# Designing a nanobody against a transcriptional regulator

The target, a transcriptional regulator or one domain of it: MAALNAVAKRIHNVSPDPVQLTLDDGSTAVYRMHSTEFFQQEFQAEGERVDEADAEYRLITSEDNESVLIGRSGADEDGWTMVGEVTEAVRDEG

The starting nanobody, numbered sequentially rather than by an antibody scheme: EVQLVESGGGVVQPGGSLRLSCVASRIIIKNLVVAWYRQTPGNQRDWLATILNNGRTSYADSVKGRFTVSRDNAKNTVYLQMNSLRPEDTALYYCRDGFNGYWGQGTLVTVSS

Predicted starting complex, target first:
């Protein structure tokens, strides 16, 4: 039985409530995912960072299912560019 | 619109090598998650290898040790170096932008005697 990525599962379980994500560079911010989906082991989500206007964020699992990757698209940008890897996800208590 | 264009396919004998290229336009390739896939007729596309923006790479078991993905940021290009090729590596090879879902049109690799 194939296991779901633990970080992805936590994001899925917290959403659409705000989730605090920590990235591989150590930075932390609060996001709200307005959609999340598992297709088998593949995770994807789209949402916004609560302290940032006019940008979209997309989360995907890597093909080997070992990482959750986060990309950003600003208001004047075409498409998402990779921001980092999500290393921790917790419900935002704030 | 972001576009990815594959090249470098061809005919090669078993045991030979090829290097495929994936060139990006309208976006900086180091800011992408780029993956290589291949497809044989009648089958789904199979994942082969991925390179992340930080240079971390990962490989499917079927190609580990034979294929290497790399990136040359100055040329806005991701490469797939394929060594020790076998007839079962014959396929149409694609690169893909993981976040945007763009696919190239593919480049054909044929491994035969």
């Amino acid at each position: 039985m194939a296991a779901l990525n633990a970080v992805a599962k936590r994001i899925h379980n917290v959403s659409p409530d705000p989730v605090q994500l920590t990235l591989d560079d150590g930075s932390t911010a609060v996001y709200r995912m307005h959609s999340t989906e598992f297709f088998q082991q593949e995770f994807q989500a789209e949402g916004e960072r609560v302290d940032e206007a006019d940008a979209e964020y997309r989360l995907i699992t890597s093909e080997d299912n070992e990482s959750v990757l986060i990309g950003r698209s600003g208001a004047d940008e075409d498409g998402w560019t990779m921001v980092g890897e999500v290393t921790e996800a917790v419900r935002d208590e704030g | 619109e972001v576009q990815l264009v594959e090249s470098g396919g061809g005919v090669v004998q078993p045991g030979g090598s090829l290097r495929l290229s994936c060139v990006a336009s309208r976006i900086i390739i180091k800011n992408l998650v780029v993956a290589w896939y291949r497809q044989t007729p009648g089958n789904q596309r199979d994942w082969l290898a991925t390179i992340l923006n930080n240079g971390r790479t990962s490989y499917a078991d079927s190609v580990k040790g034979r294929f290497t993905v790399s990136r040359d940021n100055a040329k806005n290009t991701v490469y797939l170096q394929m060594n020790s090729l076998r007839p079962e590596d014959t396929a149409l090879y694609y690169c893909r932008d993981g976040f945007n879902g763009y696919w190239g049109q593919g480049t054909l690799v044929t491994v035969s005697s």

All structures and outcomes here come from comparing computer predictions, not from measurements.

## Step 1

Problem: The starting design is the first incumbent, or best design so far. It receives I to L at position 27 (CDR1) and N to G at position 100 (CDR3). I27 grazes target D78, W80 and T81, while N100 rests on target G79 and hydrogen-bonds to the W80 backbone. Is the predicted effect on binding a gain, a loss or neutral?

Solution: A large loss, so the incumbent stays. The variant cannot be placed reliably on the target. Glycine's flexibility and missing side chain may undo the hold at position 100, though either substitution could be responsible.

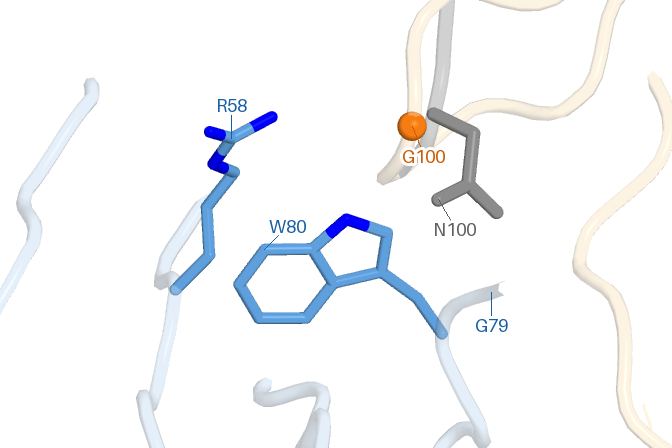
N to G at position 100 near target R58, G79 and W80, with old side chains gray, new ones orange and target residues blue. Here and below, any dashes link polar atoms that lie close in one sampled model; the description keeps to bonds found in a majority of the models.

## Step 2

Problem: CDR2 receives L to V at position 52 and S to T at position 58. L52 lies against target L69, M82 and E85; S58 brushes target D64. True or false: predicted binding weakens.

Solution: False. It strengthens, and this variant becomes the incumbent. V52 contacts only target M82, and T58 still brushes D64. Both new residues are beta-branched and may steady the binder's strand, but their effects cannot be separated.

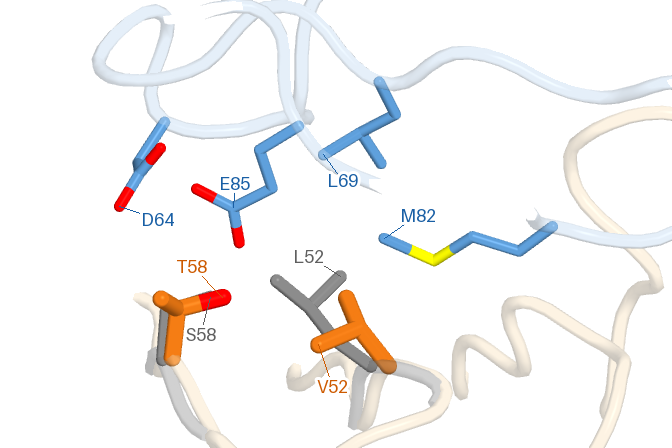
L to V at position 52 and S to T at position 58, with target D64, L69, M82 and E85.

## Step 3

Problem: The substitutions are N to M at position 53 (CDR2), F to M at position 99 (CDR3) and N to V at position 100. N53 touches target M82 and hydrogen-bonds to its backbone. F99 covers target R58, I60, L69, I70, G71, W80 and M82, with a backbone hydrogen bond to R58. N100 holds target G79 and W80. In which direction does predicted binding move?

Solution: Sharply downward, and the incumbent stays. No dependable complex emerges. Replacing both asparagines with nonpolar residues plausibly costs hydrogen bonds to the target's backbone, although M99 may also contribute.

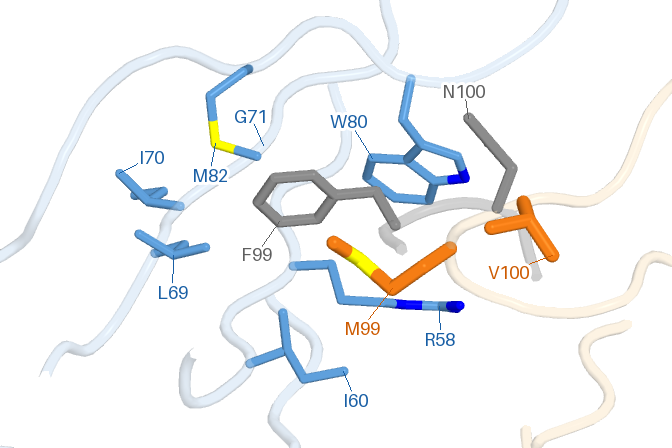
F to M at position 99 and N to V at position 100, with target R58, I60, L69, W80 and M82.

## Step 4

Problem: V33 in CDR1 sits against target L69 and M82. A colleague expects V to I at position 33 to give poorer predicted binding. Do you agree?

Solution: Yes, it is far poorer, and the incumbent stays. I33 touches the same residues, so the contacts do not explain the drop. There may be no room for an extra carbon.

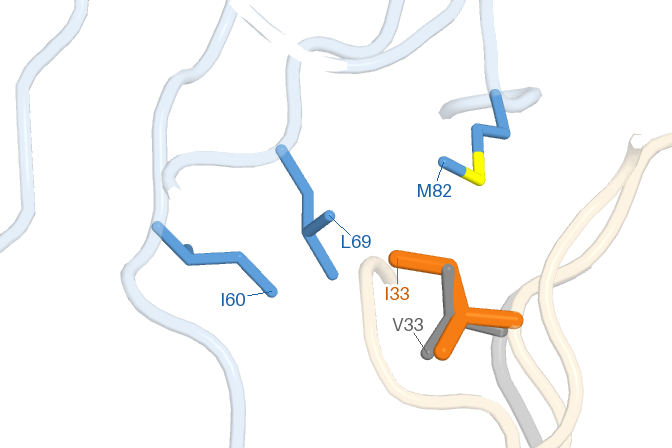
V to I at position 33, with target I60, L69 and M82.

## Step 5

Problem: V to S at position 33 is paired with V to L at position 52. Both valines contact target M82, and V33 also meets L69. Does this make a weaker binder in the prediction?

Solution: Yes, weaker, so neither is kept. S33 only skims target L69 and M82, L52 regains L69 and E85, and binder Y37 loses its hydrogen bond to target E63. A hydroxyl may suit this nonpolar patch poorly, or restoring leucine may undo the earlier gain.

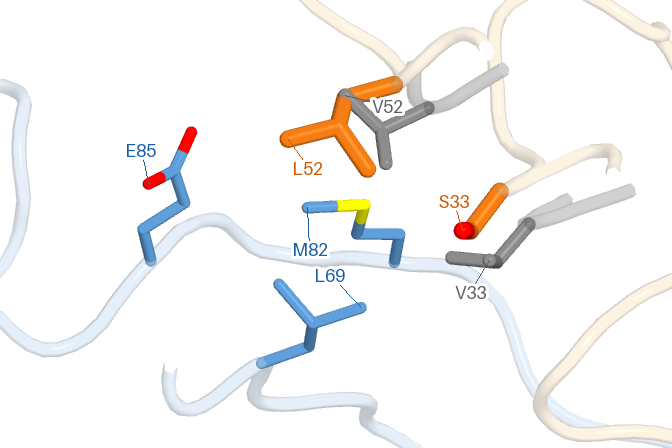
V to S at position 33 and V to L at position 52, with target L69, M82 and E85.

## Step 6

Problem: F99 spreads over the target's strands around I60, G71 and M82 and reaches W80. Does F to L at position 99 reduce predicted affinity?

Solution: No, it raises it, giving a new incumbent. L99 keeps the backbone hydrogen bond to target R58 and nestles against I60, G71 and M82. Despite its smaller footprint, leucine may fit this hydrophobic surface more comfortably than a rigid ring.

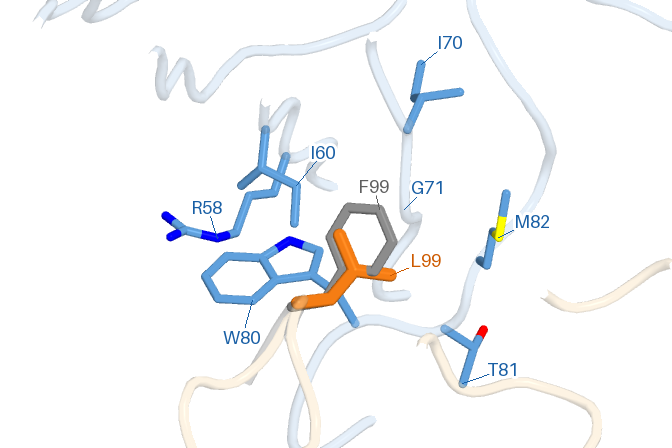
F to L at position 99, with target R58, I60, G71, W80 and M82.

## Step 7

Problem: The substitutions are L to I at position 32 (CDR1), R to K at position 56 (CDR2) and N to Q at position 100. L32 grazes target W80, R56 forms a salt bridge with target E85, and N100 hydrogen-bonds to the W80 backbone. Label the predicted effect as gain, loss or neutral.

Solution: A large loss, leaving the incumbent in place. The binder's position becomes uncertain. Each substitution is conservative, but changes in length or shape may misalign polar contacts. No single culprit can be identified.

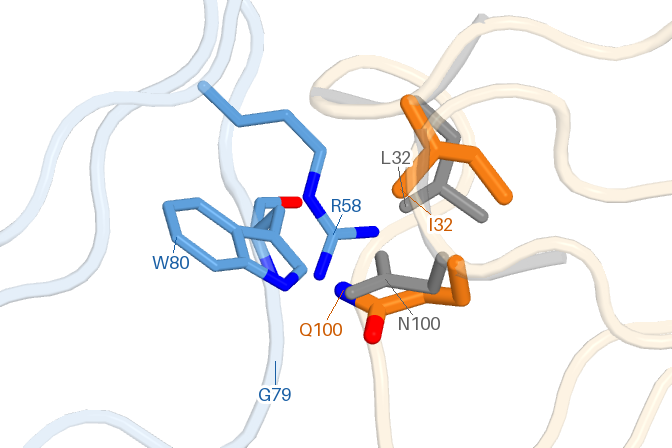
L to I at position 32 and N to Q at position 100, with target R58, G79 and W80.

## Step 8

Problem: V to A at position 33 comes with V to I at position 34, both in CDR1. V33 contacts target L69 and M82; V34 has no consistent target partner. True or false: predicted binding weakens.

Solution: False. It hardly shifts, and the incumbent stays. A33 touches L69 and M82 only lightly, I34 gains no partner, and binder Y37 loses its hydrogen bond to target E63. These losses seem tolerable, unless I34 offsets them.

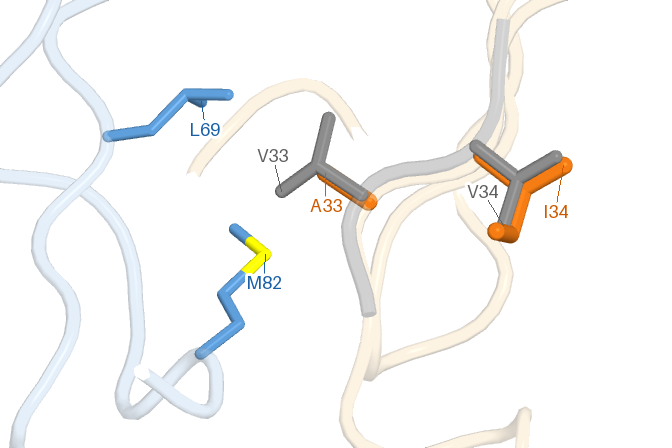
V to A at position 33 and V to I at position 34, with target L69 and M82.

## Step 9

Problem: V33 rests on target L69 and M82. Which way does V to A at position 33, made alone, push predicted binding?

Solution: Essentially nowhere, and the incumbent stays. Contact with L69 and M82 again thins, and binder Y37 again loses its bond to target E63. Alanine needs no help from I34, suggesting that this site tolerates less bulk better than more.

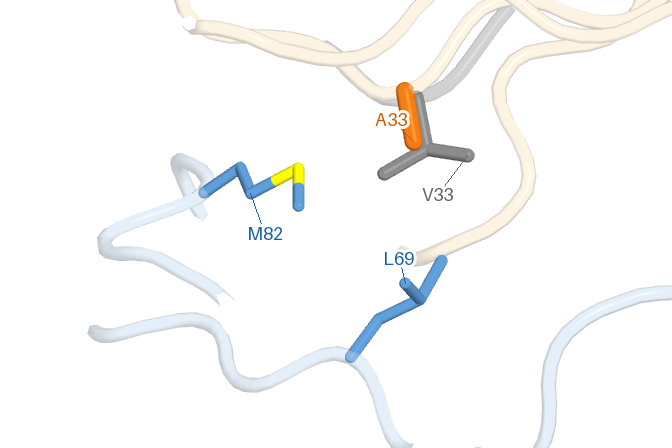
V to A at position 33, with target L69 and M82.

## Step 10

Problem: N54 in CDR2 brushes target D24. Is a colleague justified in expecting N to S at position 54 to lower predicted binding?

Solution: No, it is comparable, and the incumbent stays. S54 makes no lasting target contact, so the glancing touch probably contributes little.

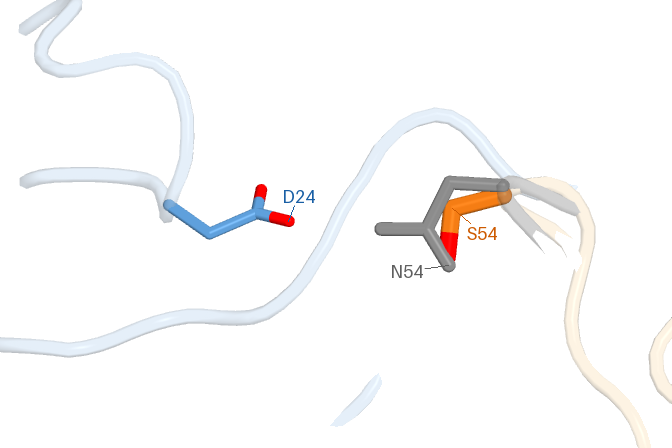
N to S at position 54, with target D24.

## Step 11

Problem: A to L at position 35 (CDR1) joins L to S at position 99. A35 grazes target E63, while L99 lies against target I60, G71 and M82. Is the variant a weaker binder in the prediction?

Solution: Yes, much weaker, so the incumbent stays. No trustworthy binding arrangement is found. Serine probably leaves the hydrophobic patch uncovered, and L35 could also crowd the area near target E63.

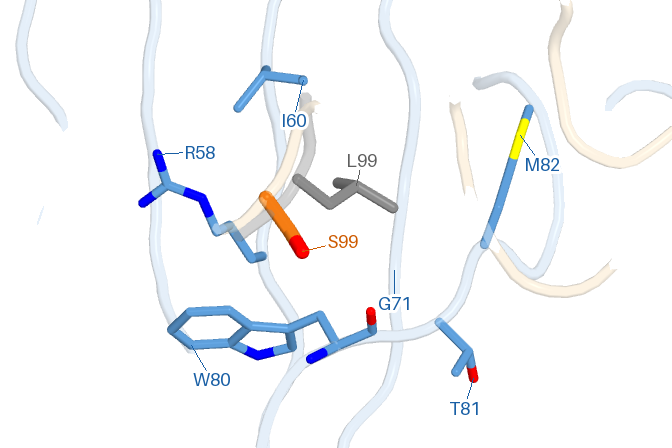
L to S at position 99, overlaid on the earlier design's pose, with target R58, I60, G71 and M82.

## Step 12

Problem: G98 in CDR3 just reaches target I60. Does G to L at position 98 reduce predicted affinity?

Solution: No, it stays about level, and the incumbent remains. L98 still only grazes I60. Binder Y37 now leans on target E63, while binder T50 loses its hydrogen bond to that glutamate. These changes may cancel out.

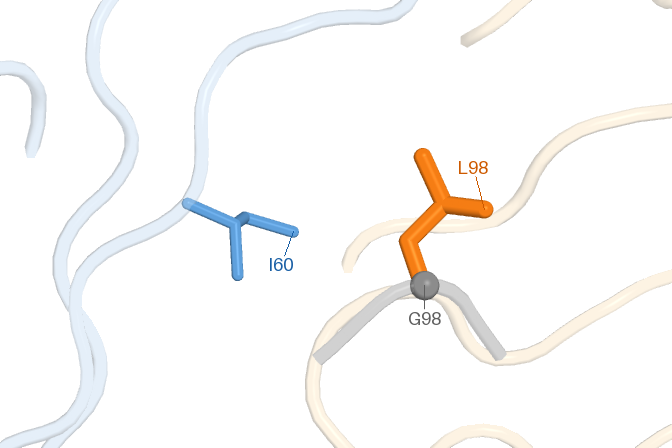
G to L at position 98, with target I60.

## Step 13

Problem: The substitutions are N to Y at position 31 (CDR1), T to F at position 50 (CDR2) and N to G at position 54. N31 touches target T81 and pairs backbone to backbone with M82. T50 hydrogen-bonds to target E63, and N54 brushes target D24. Is the predicted result a gain, a loss or neutral?

Solution: A large loss, and the incumbent stays. Y31 keeps the old contacts, F50 presses on target S62, E63 and D64, and G54 has no regular partner. Binder R56 gains a hydrogen bond to target S67, and binder R96 a salt bridge with E63. Added contacts thus need not help. A nonpolar ring against an acidic loop may be costly, though the other substitutions remain suspects.

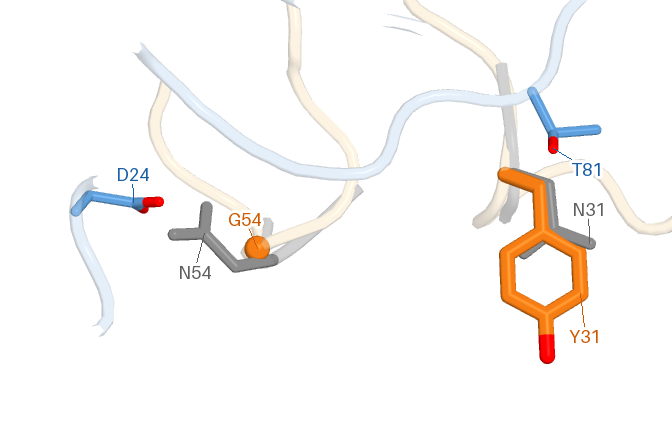
N to Y at position 31 and N to G at position 54, with target D24 and T81.

## Step 14

Problem: R56 forms a salt bridge with target E85. True or false: R to S at position 56 weakens predicted binding.

Solution: True, and the incumbent stays. Short, uncharged S56 makes no sustained target contact, so the lost salt bridge is the likely cause.

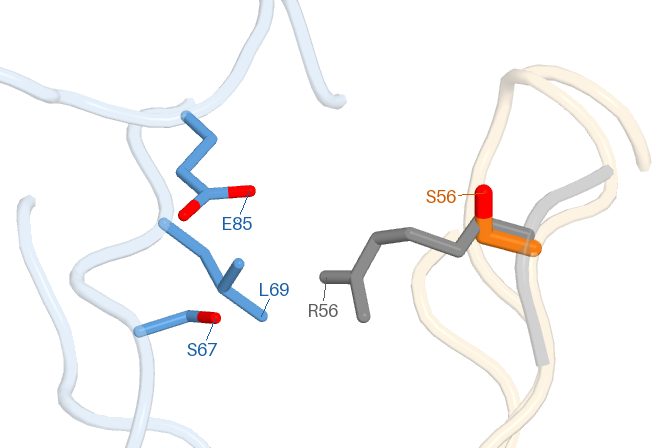
R to S at position 56, with target S67, L69 and E85.

## Step 15

Problem: V34 has no consistent target contact. In which direction does V to I at position 34, made alone, move predicted binding?

Solution: It stays about where it is, and the incumbent remains. I34 also finds no partner, probably because this side chain faces the nanobody's core.

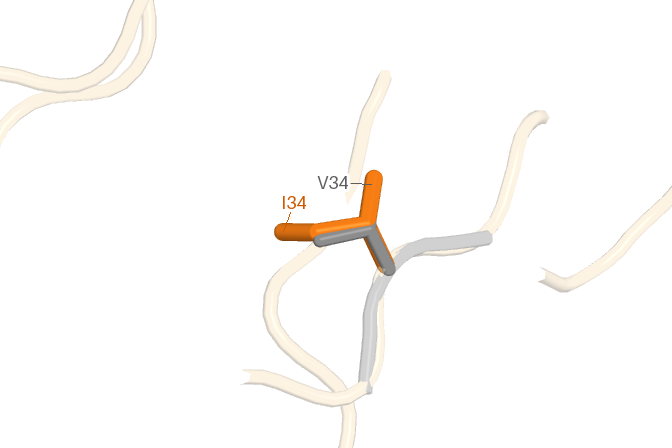
V to I at position 34, with no target residue close enough to draw.

## Step 16

Problem: The substitutions are L to D at position 32, N to D at position 53 and N to S at position 100. L32 skims target W80, while N53 and N100 hydrogen-bond to the backbones of target M82 and W80, respectively. A colleague anticipates poorer predicted binding. What is your view?

Solution: It is far poorer, so the incumbent stays. The complex cannot be modelled with confidence. Aspartate cannot donate a side-chain hydrogen bond as asparagine does, added negative charge may repel this acidic target, and serine may be too short. Any of these could matter.

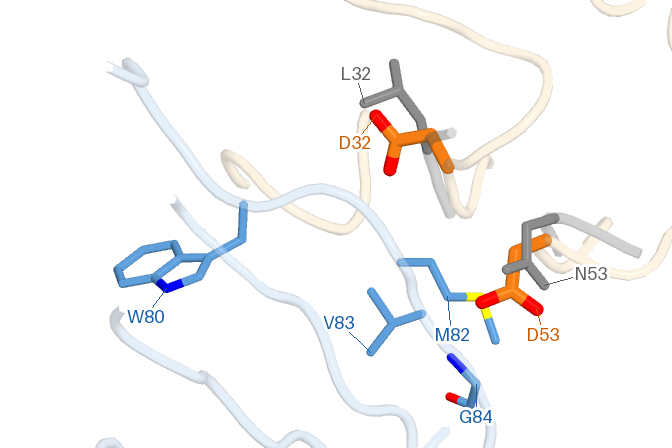
L to D at position 32 and N to D at position 53, overlaid on the earlier design's pose, with target W80, M82, V83 and G84.

## Step 17

Problem: G to F at position 98 accompanies L to N at position 99. G98 grazes target I60, and L99 covers target I60, G71 and M82. Does the pair weaken predicted binding?

Solution: Yes, greatly, and the incumbent stays. The binder finds no reliable placement. As with serine, a polar residue at 99 probably suits the hydrophobic patch poorly, although F98 might also be too bulky.

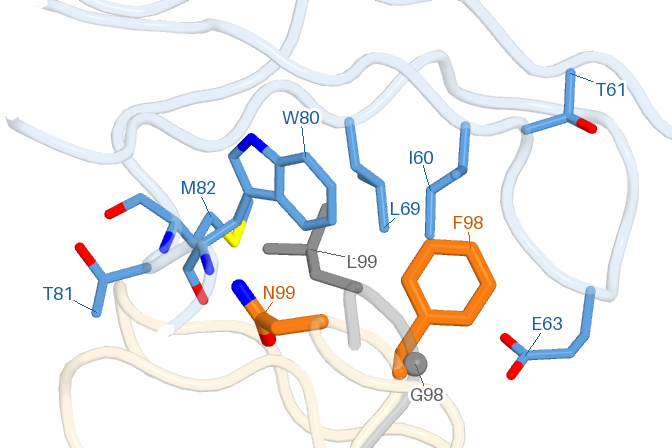
G to F at position 98 and L to N at position 99, overlaid on the earlier design's pose, with target I60, L69, W80 and M82.

## Step 18

Problem: V to A at position 33, N to S at position 54 and G to L at position 98 are combined. V33 contacts target L69 and M82, while N54 and G98 brush target D24 and I60, respectively. Does predicted affinity fall?

Solution: No, it rises, and this variant becomes the incumbent. A33 lightly touches target L69 and M82, S54 skims D24 and E85, and L98 skims I60 and L69. Binder L99 gains target I70 and binder Y37 leans on target E63, though binder T50 loses its hydrogen bond there. Each substitution is neutral alone, so they appear to cooperate, perhaps with alanine making room for L98 near target L69.

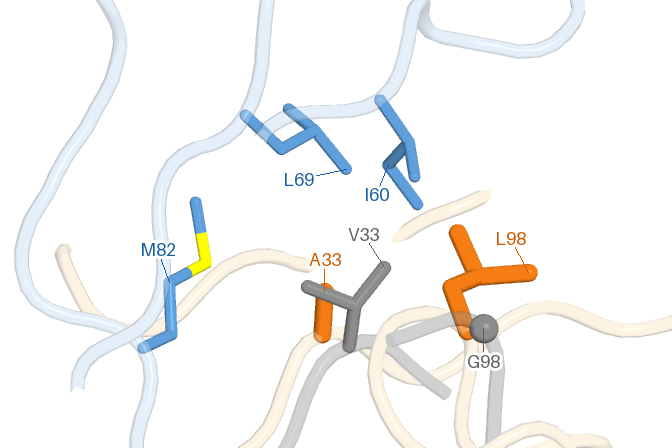
V to A at position 33 and G to L at position 98, with target I60, L69 and M82.

## Step 19

Problem: N to R at position 31 is paired with A to T at position 33. N31 touches target T81 and pairs with the M82 backbone; A33 grazes target L69 and M82. Label the predicted effect as gain, loss or neutral.

Solution: A large loss, and the incumbent stays. R31 preserves the old contacts and T33 sits more firmly on L69 and M82, but binder L99 loses target I70. Threonine may crowd L98, or arginine may be too large; the contacts do not settle which.

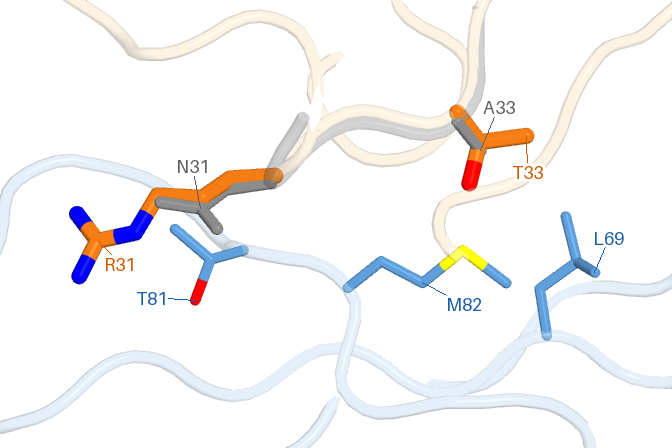
N to R at position 31 and A to T at position 33, with target L69, T81 and M82.

## What the target wants

The best design comes from step 18 and carries A33, V52, S54, T58, L98 and L99. Its interface is modelled with confidence, and its predicted binding is far better than that of the starting design.

Its sequence: EVQLVESGGGVVQPGGSLRLSCVASRIIIKNLAVAWYRQTPGNQRDWLATIVNSGRTTYADSVKGRFTVSRDNAKNTVYLQMNSLRPEDTALYYCRDLLNGYWGQGTLVTVSS

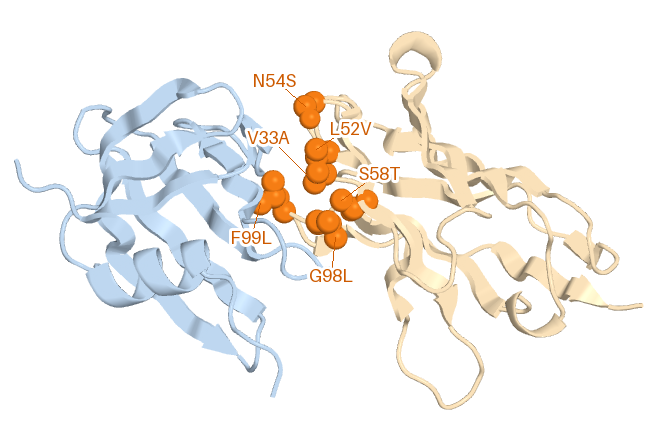
The whole final complex, with the target pale blue, the binder pale orange and side chains that differ from the start as orange spheres.

The predictions favor moderately sized nonpolar residues over the target's strands around I60, L69, G71 and M82. Binder L99 is central and does better than phenylalanine. V52, introduced together with T58, also covers target M82. A small alanine at 33 helps when combined with S54 and L98.

Around this patch, the predictions favor keeping the polar contacts. Binder N31 and N53 hydrogen-bond to the backbone of target M82, and binder N100 to that of W80. Every variant replacing one of these asparagines fares much worse, though always with other substitutions present. Binder R56 supplies a positive charge for target E85. In the framework, the aromatic Y37 and W47 meet the target loop bearing E63 and D64, with Y37 hydrogen-bonding to E63.

The clearest things to avoid are isoleucine at binder position 33 and loss of the salt bridge at 56. Combined substitutions also caution against polar residues at 99, added negative charge at 32 and 53, and bulky residues at 31, 35 and 50.